# Fitting a nanobody to a YjbQ family protein

This site on a YjbQ family protein posed a mixed chemical problem: charged helical side chains lay beside loops presenting a tryptophan, leucines and backbone polar groups. A binder had to cover the nonpolar parts while compensating the polar ones for lost water. Nothing here was measured; every structure and outcome is a prediction.

Target: MLRSIKVRTSKEFEIVDITDEVEKIVRESNVKSGLVVVFTRHTTTALTINENESGLKRDLEELLGKLVPKGMGYMHDRIDNNAHSHLRGILIGPSLTIPVEDGRLLLGTWQSILFIELDGPRTREVYVKVCEC

Starting nanobody: QVQLVESGGGLVQAGGSLRLSCAASGFVSSIKIMAWFRRAPGKEREFVAAIRVRSGITFYTDSVKGRFTISRDHAKNTVSLQMNSLRPEDTAVYYCAAWVYRRSTGETTRYWGQGTRVTVSA

Folding the sequences together gives this model.
């Protein structure tokens, strides 16, 4: 089963918790045991699983700014002025795979599915594929 | 803002049972997780149990598995902790906590109740 989630972002950098939307899709699939793939096709976005806590999200933004600052003479900036956004996305990754057991995502207590906007504001689309196995 | 009020604490003999309740009020629609923590005298606050509000999935620290049950009431705004087979080491002040996520701002906030005392005598 393949579905998508529309995400409207309002800032250049933004972390959106999409856990509830993914859980809804899993429930609607009626898959009791299997896998969920969460995937972004936008090259200036990323996906991760961690705690949805305001301090941690601020720390992540600061870390990315230190590791991959804007305007460091990147070759991609010859085309689009956003090489830092692409590189940050490469460092984090575009895909998550999460087990489904007893019809539920196998997430720990503090784990959230986090969609990361790296070059917003934009309207983005995140794919969710649910497979029985 | 979210306000949390615990109730149901008291004195009980070892092997007995108590049921704690936590009522949430205010901006309750954005609560993602409700949990119980406890603090024994001279110790740090420790996690006991949690429930994900939307999915109903529950989590427990190892020392309480099989003895304690966290659940939501019909009202969604109330979380209970059924504590069976109580031991003297369960003696603590029990705190209700709630995690709120506001999607419009991206902000998360953790709210705490004032606590309810549980004393388990040998």

Numbering runs sequentially along each chain, not by an antibody scheme. Each candidate carried swaps in the best nanobody so far, the incumbent. Residues belong to the nanobody unless assigned to the target.

## 1. Tyr101→Leu

In CDR3, Tyr101 lay against target Asp17 and Asn52 and hydrogen-bonded to the former's backbone. With leucine, the modelled interaction became much weaker. No reliable pose emerged, suggesting that a shorter, aliphatic side chain could not replace the phenol ring.

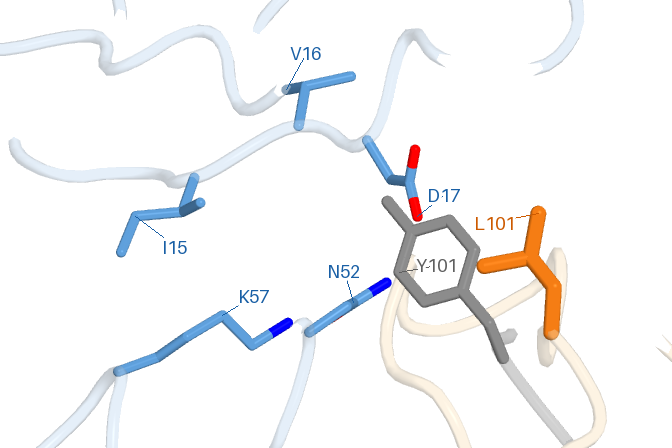
Tyr101→Leu near target Asp17 and Asn52, with the old side chain gray, the new one orange and target residues blue. In every panel, a dashed line is a polar contact in that particular model; the text counts only contacts that most of the models share.

## 2. Arg52→Glu + Arg54→Asn

In CDR2, Arg52 hydrogen-bonded to the backbone of target Gly108, Thr109 and Gln111, while Arg54 formed a salt bridge with target Asp20. The predicted loss was large, leaving the pose uncertain. Glutamate cannot donate hydrogen bonds to carbonyls as arginine does, a plausible cause, though the swaps were not separated.

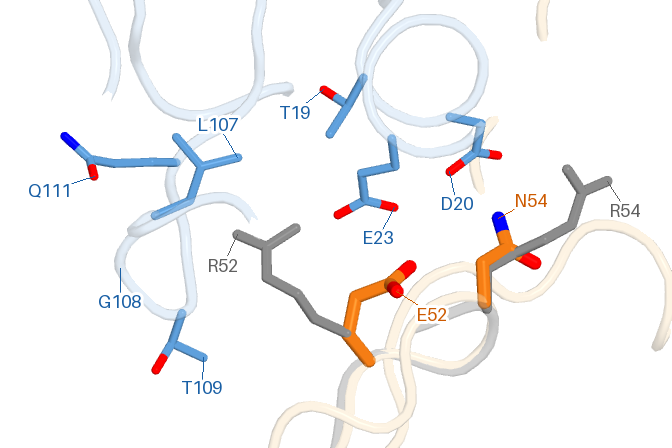
Arg52→Glu + Arg54→Asn, laid onto the incumbent's pose, near target Asp20, Gly108, Thr109 and Gln111.

## 3. Trp99→Asp + Glu107→Ser

In CDR3, Trp99 rested on target Trp110, and Glu107 grazed target Ser54. Predicted binding was essentially unchanged, so the incumbent stayed. Asp99 sat near the like-charged target Glu51, and Tyr101 lost its contacts, but Ser107 met target Ser54 and hydrogen-bonded to target Lys57. This and new contacts elsewhere may have offset the losses.

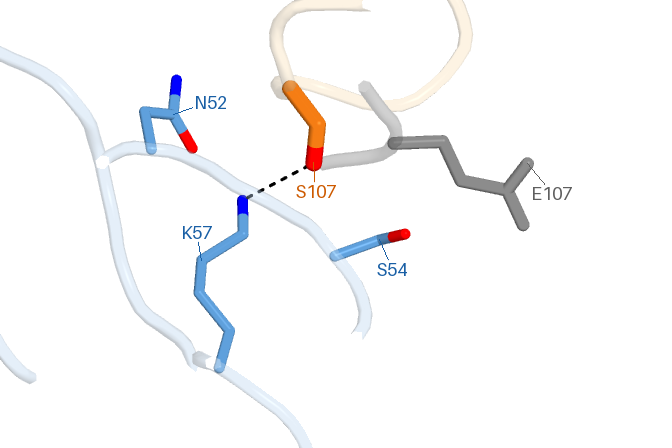
Glu107→Ser beside target Asn52, Ser54 and Lys57.

## 4. Gly106→Asn

Gly106 in CDR3 hydrogen-bonded through its backbone to target Lys57. The modelled interaction held about level, and the swap was not kept. Asparagine preserved that bond and reached the backbone of target Ile15 and Asp17, but Thr108 lost backbone bonds with target Ser54, perhaps an even trade.

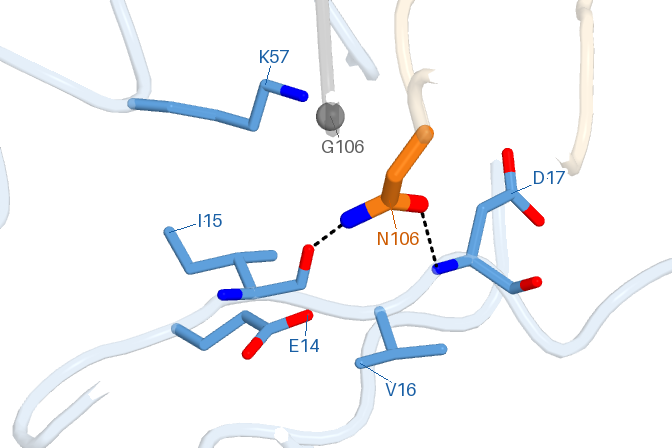
Gly106→Asn with target Ile15, Asp17 and Lys57.

## 5. Ile33→Val + Tyr101→Leu + Arg110→Glu

Ile33 in CDR1 touched target Trp110, Tyr101 met target Asp17 and Asn52, and Arg110 in CDR3 skirted target Glu51. The modelled interface deteriorated sharply, with no dependable pose. Leu101 had done as much alone, so the other swaps could not be judged.

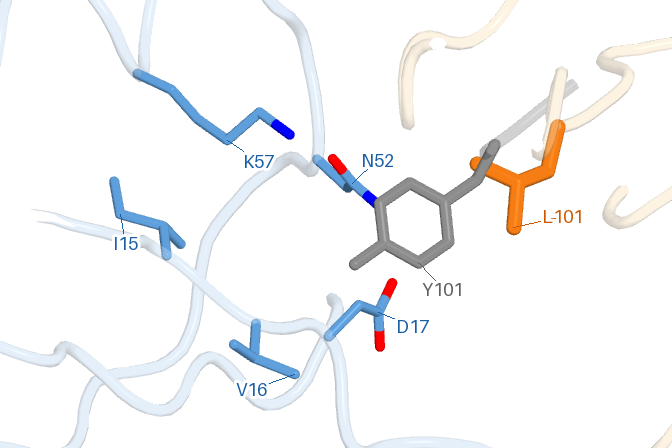
Tyr101→Leu among target Val16, Asp17 and Asn52.

## 6. Arg52→Ala + Phe59→Tyr

Both CDR2 residues engaged the target loop at Gly108 and Thr109, Arg52 through hydrogen bonds and Phe59 through packing. Together the swaps were predicted to impair binding severely. Without a trustworthy pose, removal of the arginine's donors was the likelier explanation, although the added hydroxyl could have contributed.

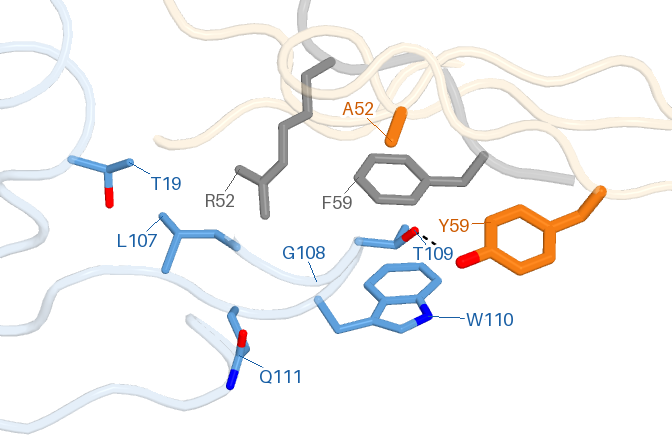
Arg52→Ala + Phe59→Tyr beside target Gly108, Thr109 and Gln111.

## 7. Ile33→Val + Trp99→Phe + Gly106→Ser

Ile33 and Trp99 both leaned on target Trp110, and the Gly106 backbone bonded to target Lys57. A large predicted loss followed, and the pose was unresolved. Positions 99 and 106 had tolerated other changes, so suspicion fell on Val33, or on shrinking both tryptophan partners together.

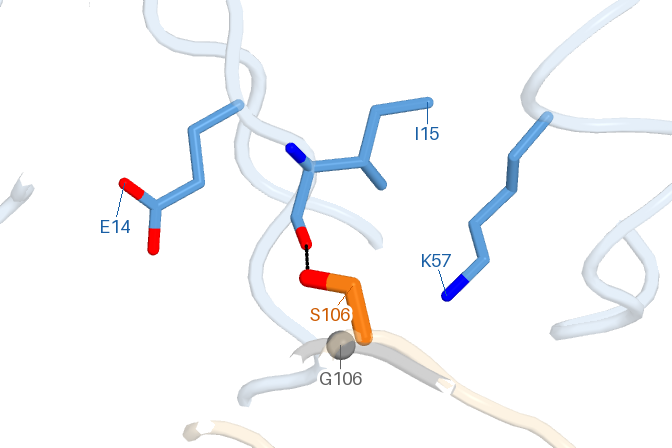
Gly106→Ser near target Glu14, Ile15 and Lys57.

## 8. Arg52→Thr + Glu107→Tyr + Thr108→Tyr

Arg52 held the target backbone around Thr109, and Glu107 brushed target Ser54. Thr108 in CDR3 hydrogen-bonded to that serine and contacted target Asn52 and Glu53. The modelled interaction grew far weaker, with no credible placement. Threonine probably lacked arginine's reach, and the adjacent tyrosines may have added crowding.

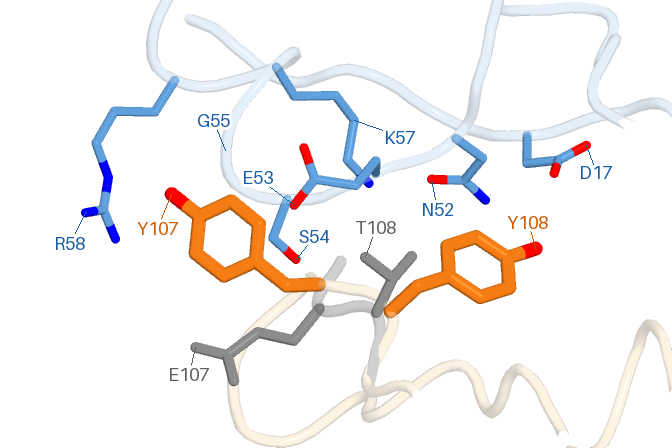
Glu107→Tyr + Thr108→Tyr, laid onto the incumbent's pose, near target Asn52, Ser54 and Lys57.

## 9. Ala50→His + Arg54→Asp + Phe59→Leu

Within CDR2, Ala50 scarcely reached target Thr109, Arg54 paired with target Asp20, and Phe59 covered target Gly108 and Thr109. This combination was predicted to impair binding greatly and gave no reliable pose. Repulsion between the aspartates, histidine's bulk and the missing phenyl ring were all possible causes.

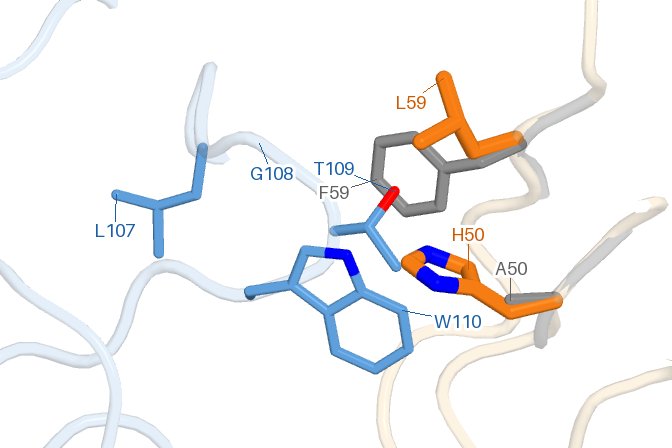
Ala50→His + Phe59→Leu, laid onto the incumbent's pose, beside target Gly108, Thr109 and Trp110.

## 10. Arg54→Phe

Arg54 lay against target Asp20 in a salt bridge. The modelled interface improved, and this candidate became the incumbent. Phe54 spread along the target helix over Asp20, Glu23, Lys24 and Arg27, while Glu107 gained a hydrogen bond to target Ser54. Charged side chains have nonpolar stems, and covering these apparently outweighed the ion pair.

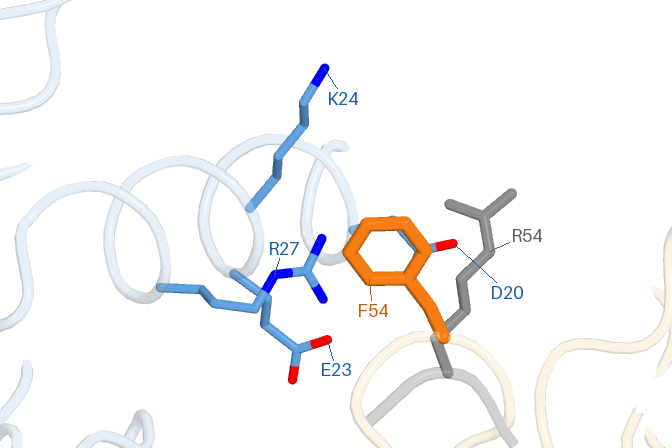
Arg54→Phe against target Asp20, Glu23, Lys24 and Arg27.

## 11. Phe54→Arg + Arg103→Glu

Phe54 covered that helix. Arg103 in CDR3 now paired with target Glu14, touched target Val16 and bonded to the backbone of target Arg8. The predicted loss was severe, with no settled pose. Reverting position 54 presumably surrendered its gain, but the starting design had docked with Arg54, which implicated Glu103.

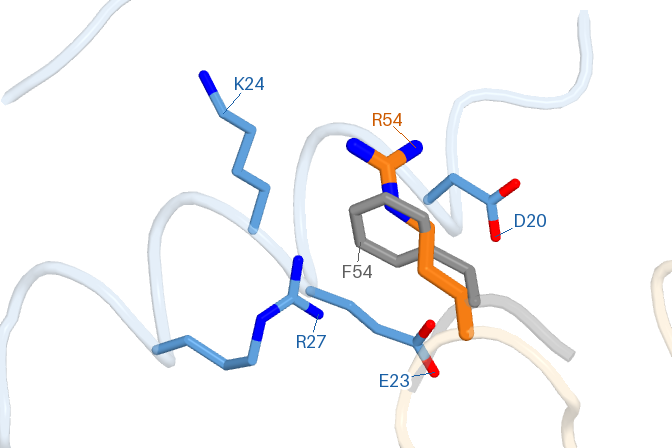
Phe54→Arg beside target Asp20, Glu23, Lys24 and Arg27.

## 12. Arg103→Glu

Here Arg103, the partner of target Arg8, Glu14 and Val16, changed alone. The modelled interaction became far weaker, and no convincing pose remained. Charge reversal probably turned attraction to target Glu14 into repulsion, besides removing a hydrogen-bond donor.

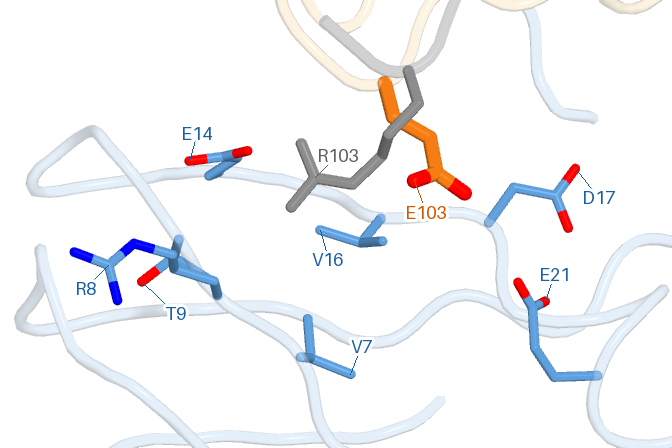
Arg103→Glu among target Arg8, Glu14, Val16 and Glu21.

## 13. Glu107→Ser

Glu107 hydrogen-bonded to target Ser54 in the incumbent. Serine was predicted to impair binding. It lay against that same residue and bonded to target Lys57, and further contacts appeared elsewhere, so the contacts did not readily explain the loss.

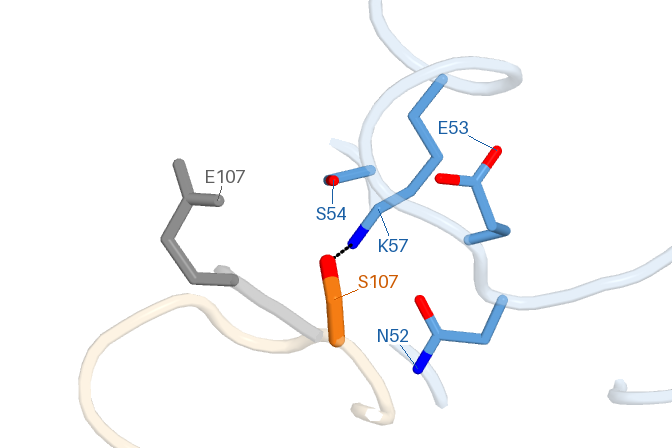
Glu107→Ser near target Ser54 and Lys57.

## 14. Lys32→Arg

Lys32 in CDR1 formed a salt bridge with target Asp20. Predicted binding hardly moved, and the incumbent remained. Arg32 bridged both target Asp17 and Asp20, but losses elsewhere, including the Phe54 contact with target Asp20, may have cancelled the benefit.

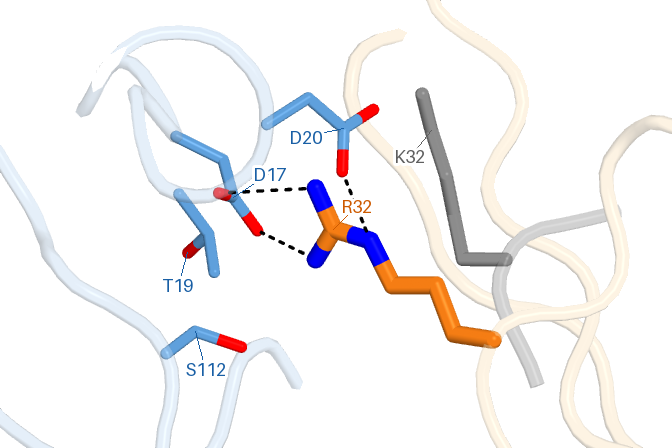
Lys32→Arg with target Asp17, Thr19, Asp20 and Ser112.

## 15. Ser55→His + Tyr101→Ala

Ser55 in CDR2 made glancing contact with target Glu23, while Tyr101 engaged target Asp17 and Asn52. The modelled interface deteriorated badly, leaving no interpretable pose. Removing the tyrosine was the likely cause, given the first candidate, though histidine was never tested alone.

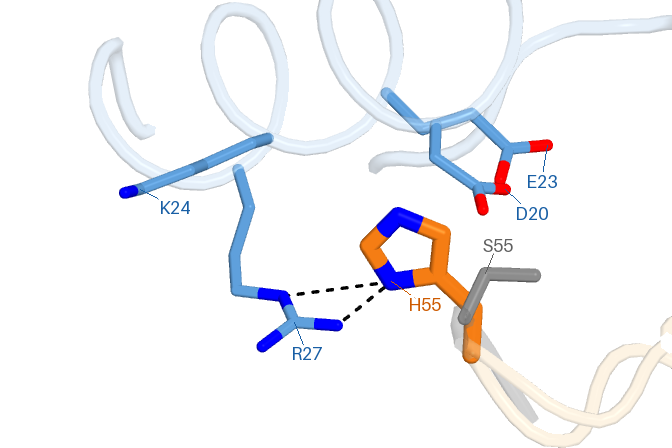
Ser55→His near target Glu23, Lys24 and Arg27.

## 16. Lys32→Arg + Ile57→Leu

Lys32 paired with target Asp20, and Ile57 in CDR2 rested on target Arg104. The modelled interaction got stronger, and both swaps were carried forward. Arg32 again bridged target Asp17 and Asp20, while Leu57 additionally reached target Leu106. Since Arg32 alone had been neutral, leucine's differently branched shape probably made the difference, at least alongside it.

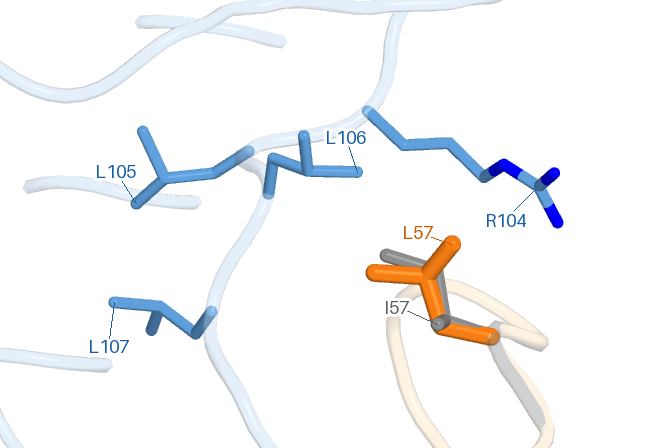
Ile57→Leu near target Arg104 and Leu106, with the old binder laid onto the new pose.

## 17. Ser55→Trp + Gly106→Tyr + Thr108→His

Ser55 now contacted target Arg104, the Gly106 backbone bonded to target Asn52 and Lys57, and Thr108 bonded to the backbone of target Asn52. The result was a predicted loss. Trp55 spread over target Glu23, Val26, Arg27, Arg104 and Leu105, Tyr106 reached target Val16, and His108 lay on target Asn52, while Phe54 lost target Lys24. The added bulk may have disturbed the existing fit.

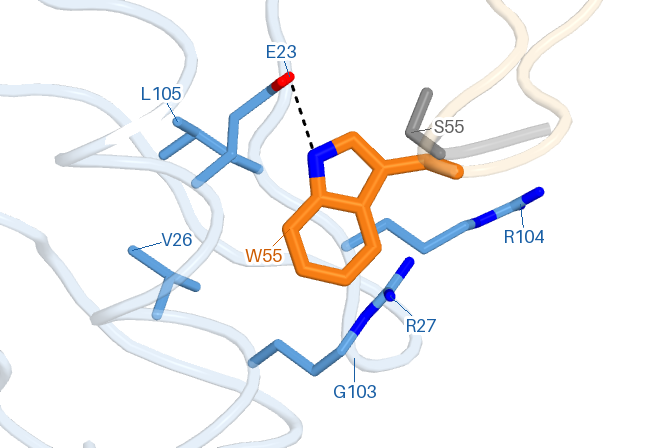
Ser55→Trp among target Glu23, Val26, Arg27, Arg104 and Leu105.

## 18. Trp99→Tyr + Glu107→Ser + Thr108→Ile

Trp99 touched target Trp110, Glu107 now formed a salt bridge with target Lys57, and Thr108 bonded to the backbone of target Asn52. The swaps brought a predicted gain and were all kept. Tyr99 retained the tryptophan contact, Ser107 hydrogen-bonded to the lysine, and Ile108 lay against the asparagine, bonding backbone to backbone. Arg32 also gained target Thr19 and Ser112. Ser107 alone had been unfavorable earlier, so its companions or the changed background probably mattered.

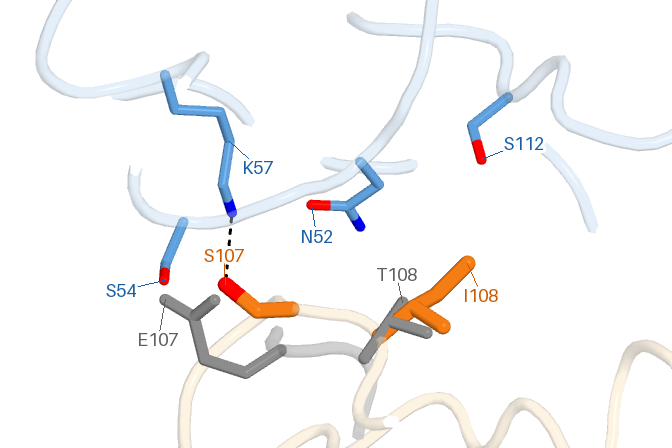
Glu107→Ser + Thr108→Ile beside target Asn52, Ser54 and Lys57.

## The final design and what the target wants

The best design was candidate 18, carrying Lys32→Arg + Arg54→Phe + Ile57→Leu + Trp99→Tyr + Glu107→Ser + Thr108→Ile. Its interface was confidently modelled, and its predicted binding far exceeded that of the start.

Final nanobody: QVQLVESGGGLVQAGGSLRLSCAASGFVSSIRIMAWFRRAPGKEREFVAAIRVFSGLTFYTDSVKGRFTISRDHAKNTVSLQMNSLRPEDTAVYYCAAYVYRRSTGSITRYWGQGTRVTVSA

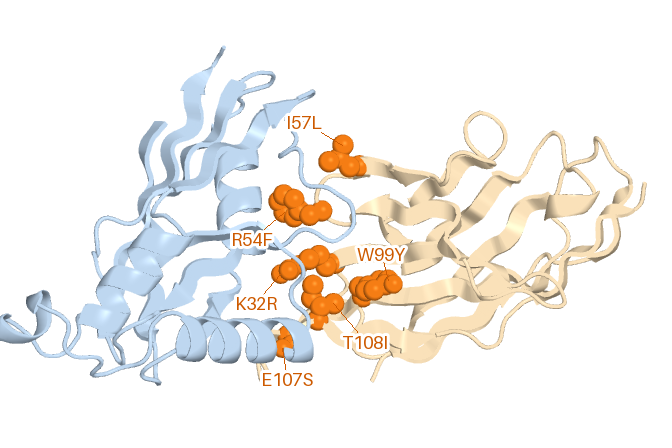
The final complex, with the target pale blue, the binder pale orange and side chains differing from the start as orange spheres.

The predictions favored nonpolar packing supported by well-placed arginines. Ile33, Tyr99 and framework Phe37 and Phe47 surrounded target Trp110. Position 54 suited a phenyl ring along the charged helix, and position 57 a leucine beside target Leu106, while Phe59 covered target Gly108 and Thr109. Arg52 supplied donors to that loop's backbone, Arg32 matched target Asp17 and Asp20, and residues 106 to 108 hydrogen-bonded to target Asn52 and Lys57.

The predictions argued against shrinking Tyr101 or making Arg103 acidic, although neither was prominent among the final contacts. Every combination replacing Arg52 or trimming Ile33 also fared badly, and adding bulk at 55, 106 and 108 together was unfavorable. Extra contacts alone were a poor guide to predicted binding.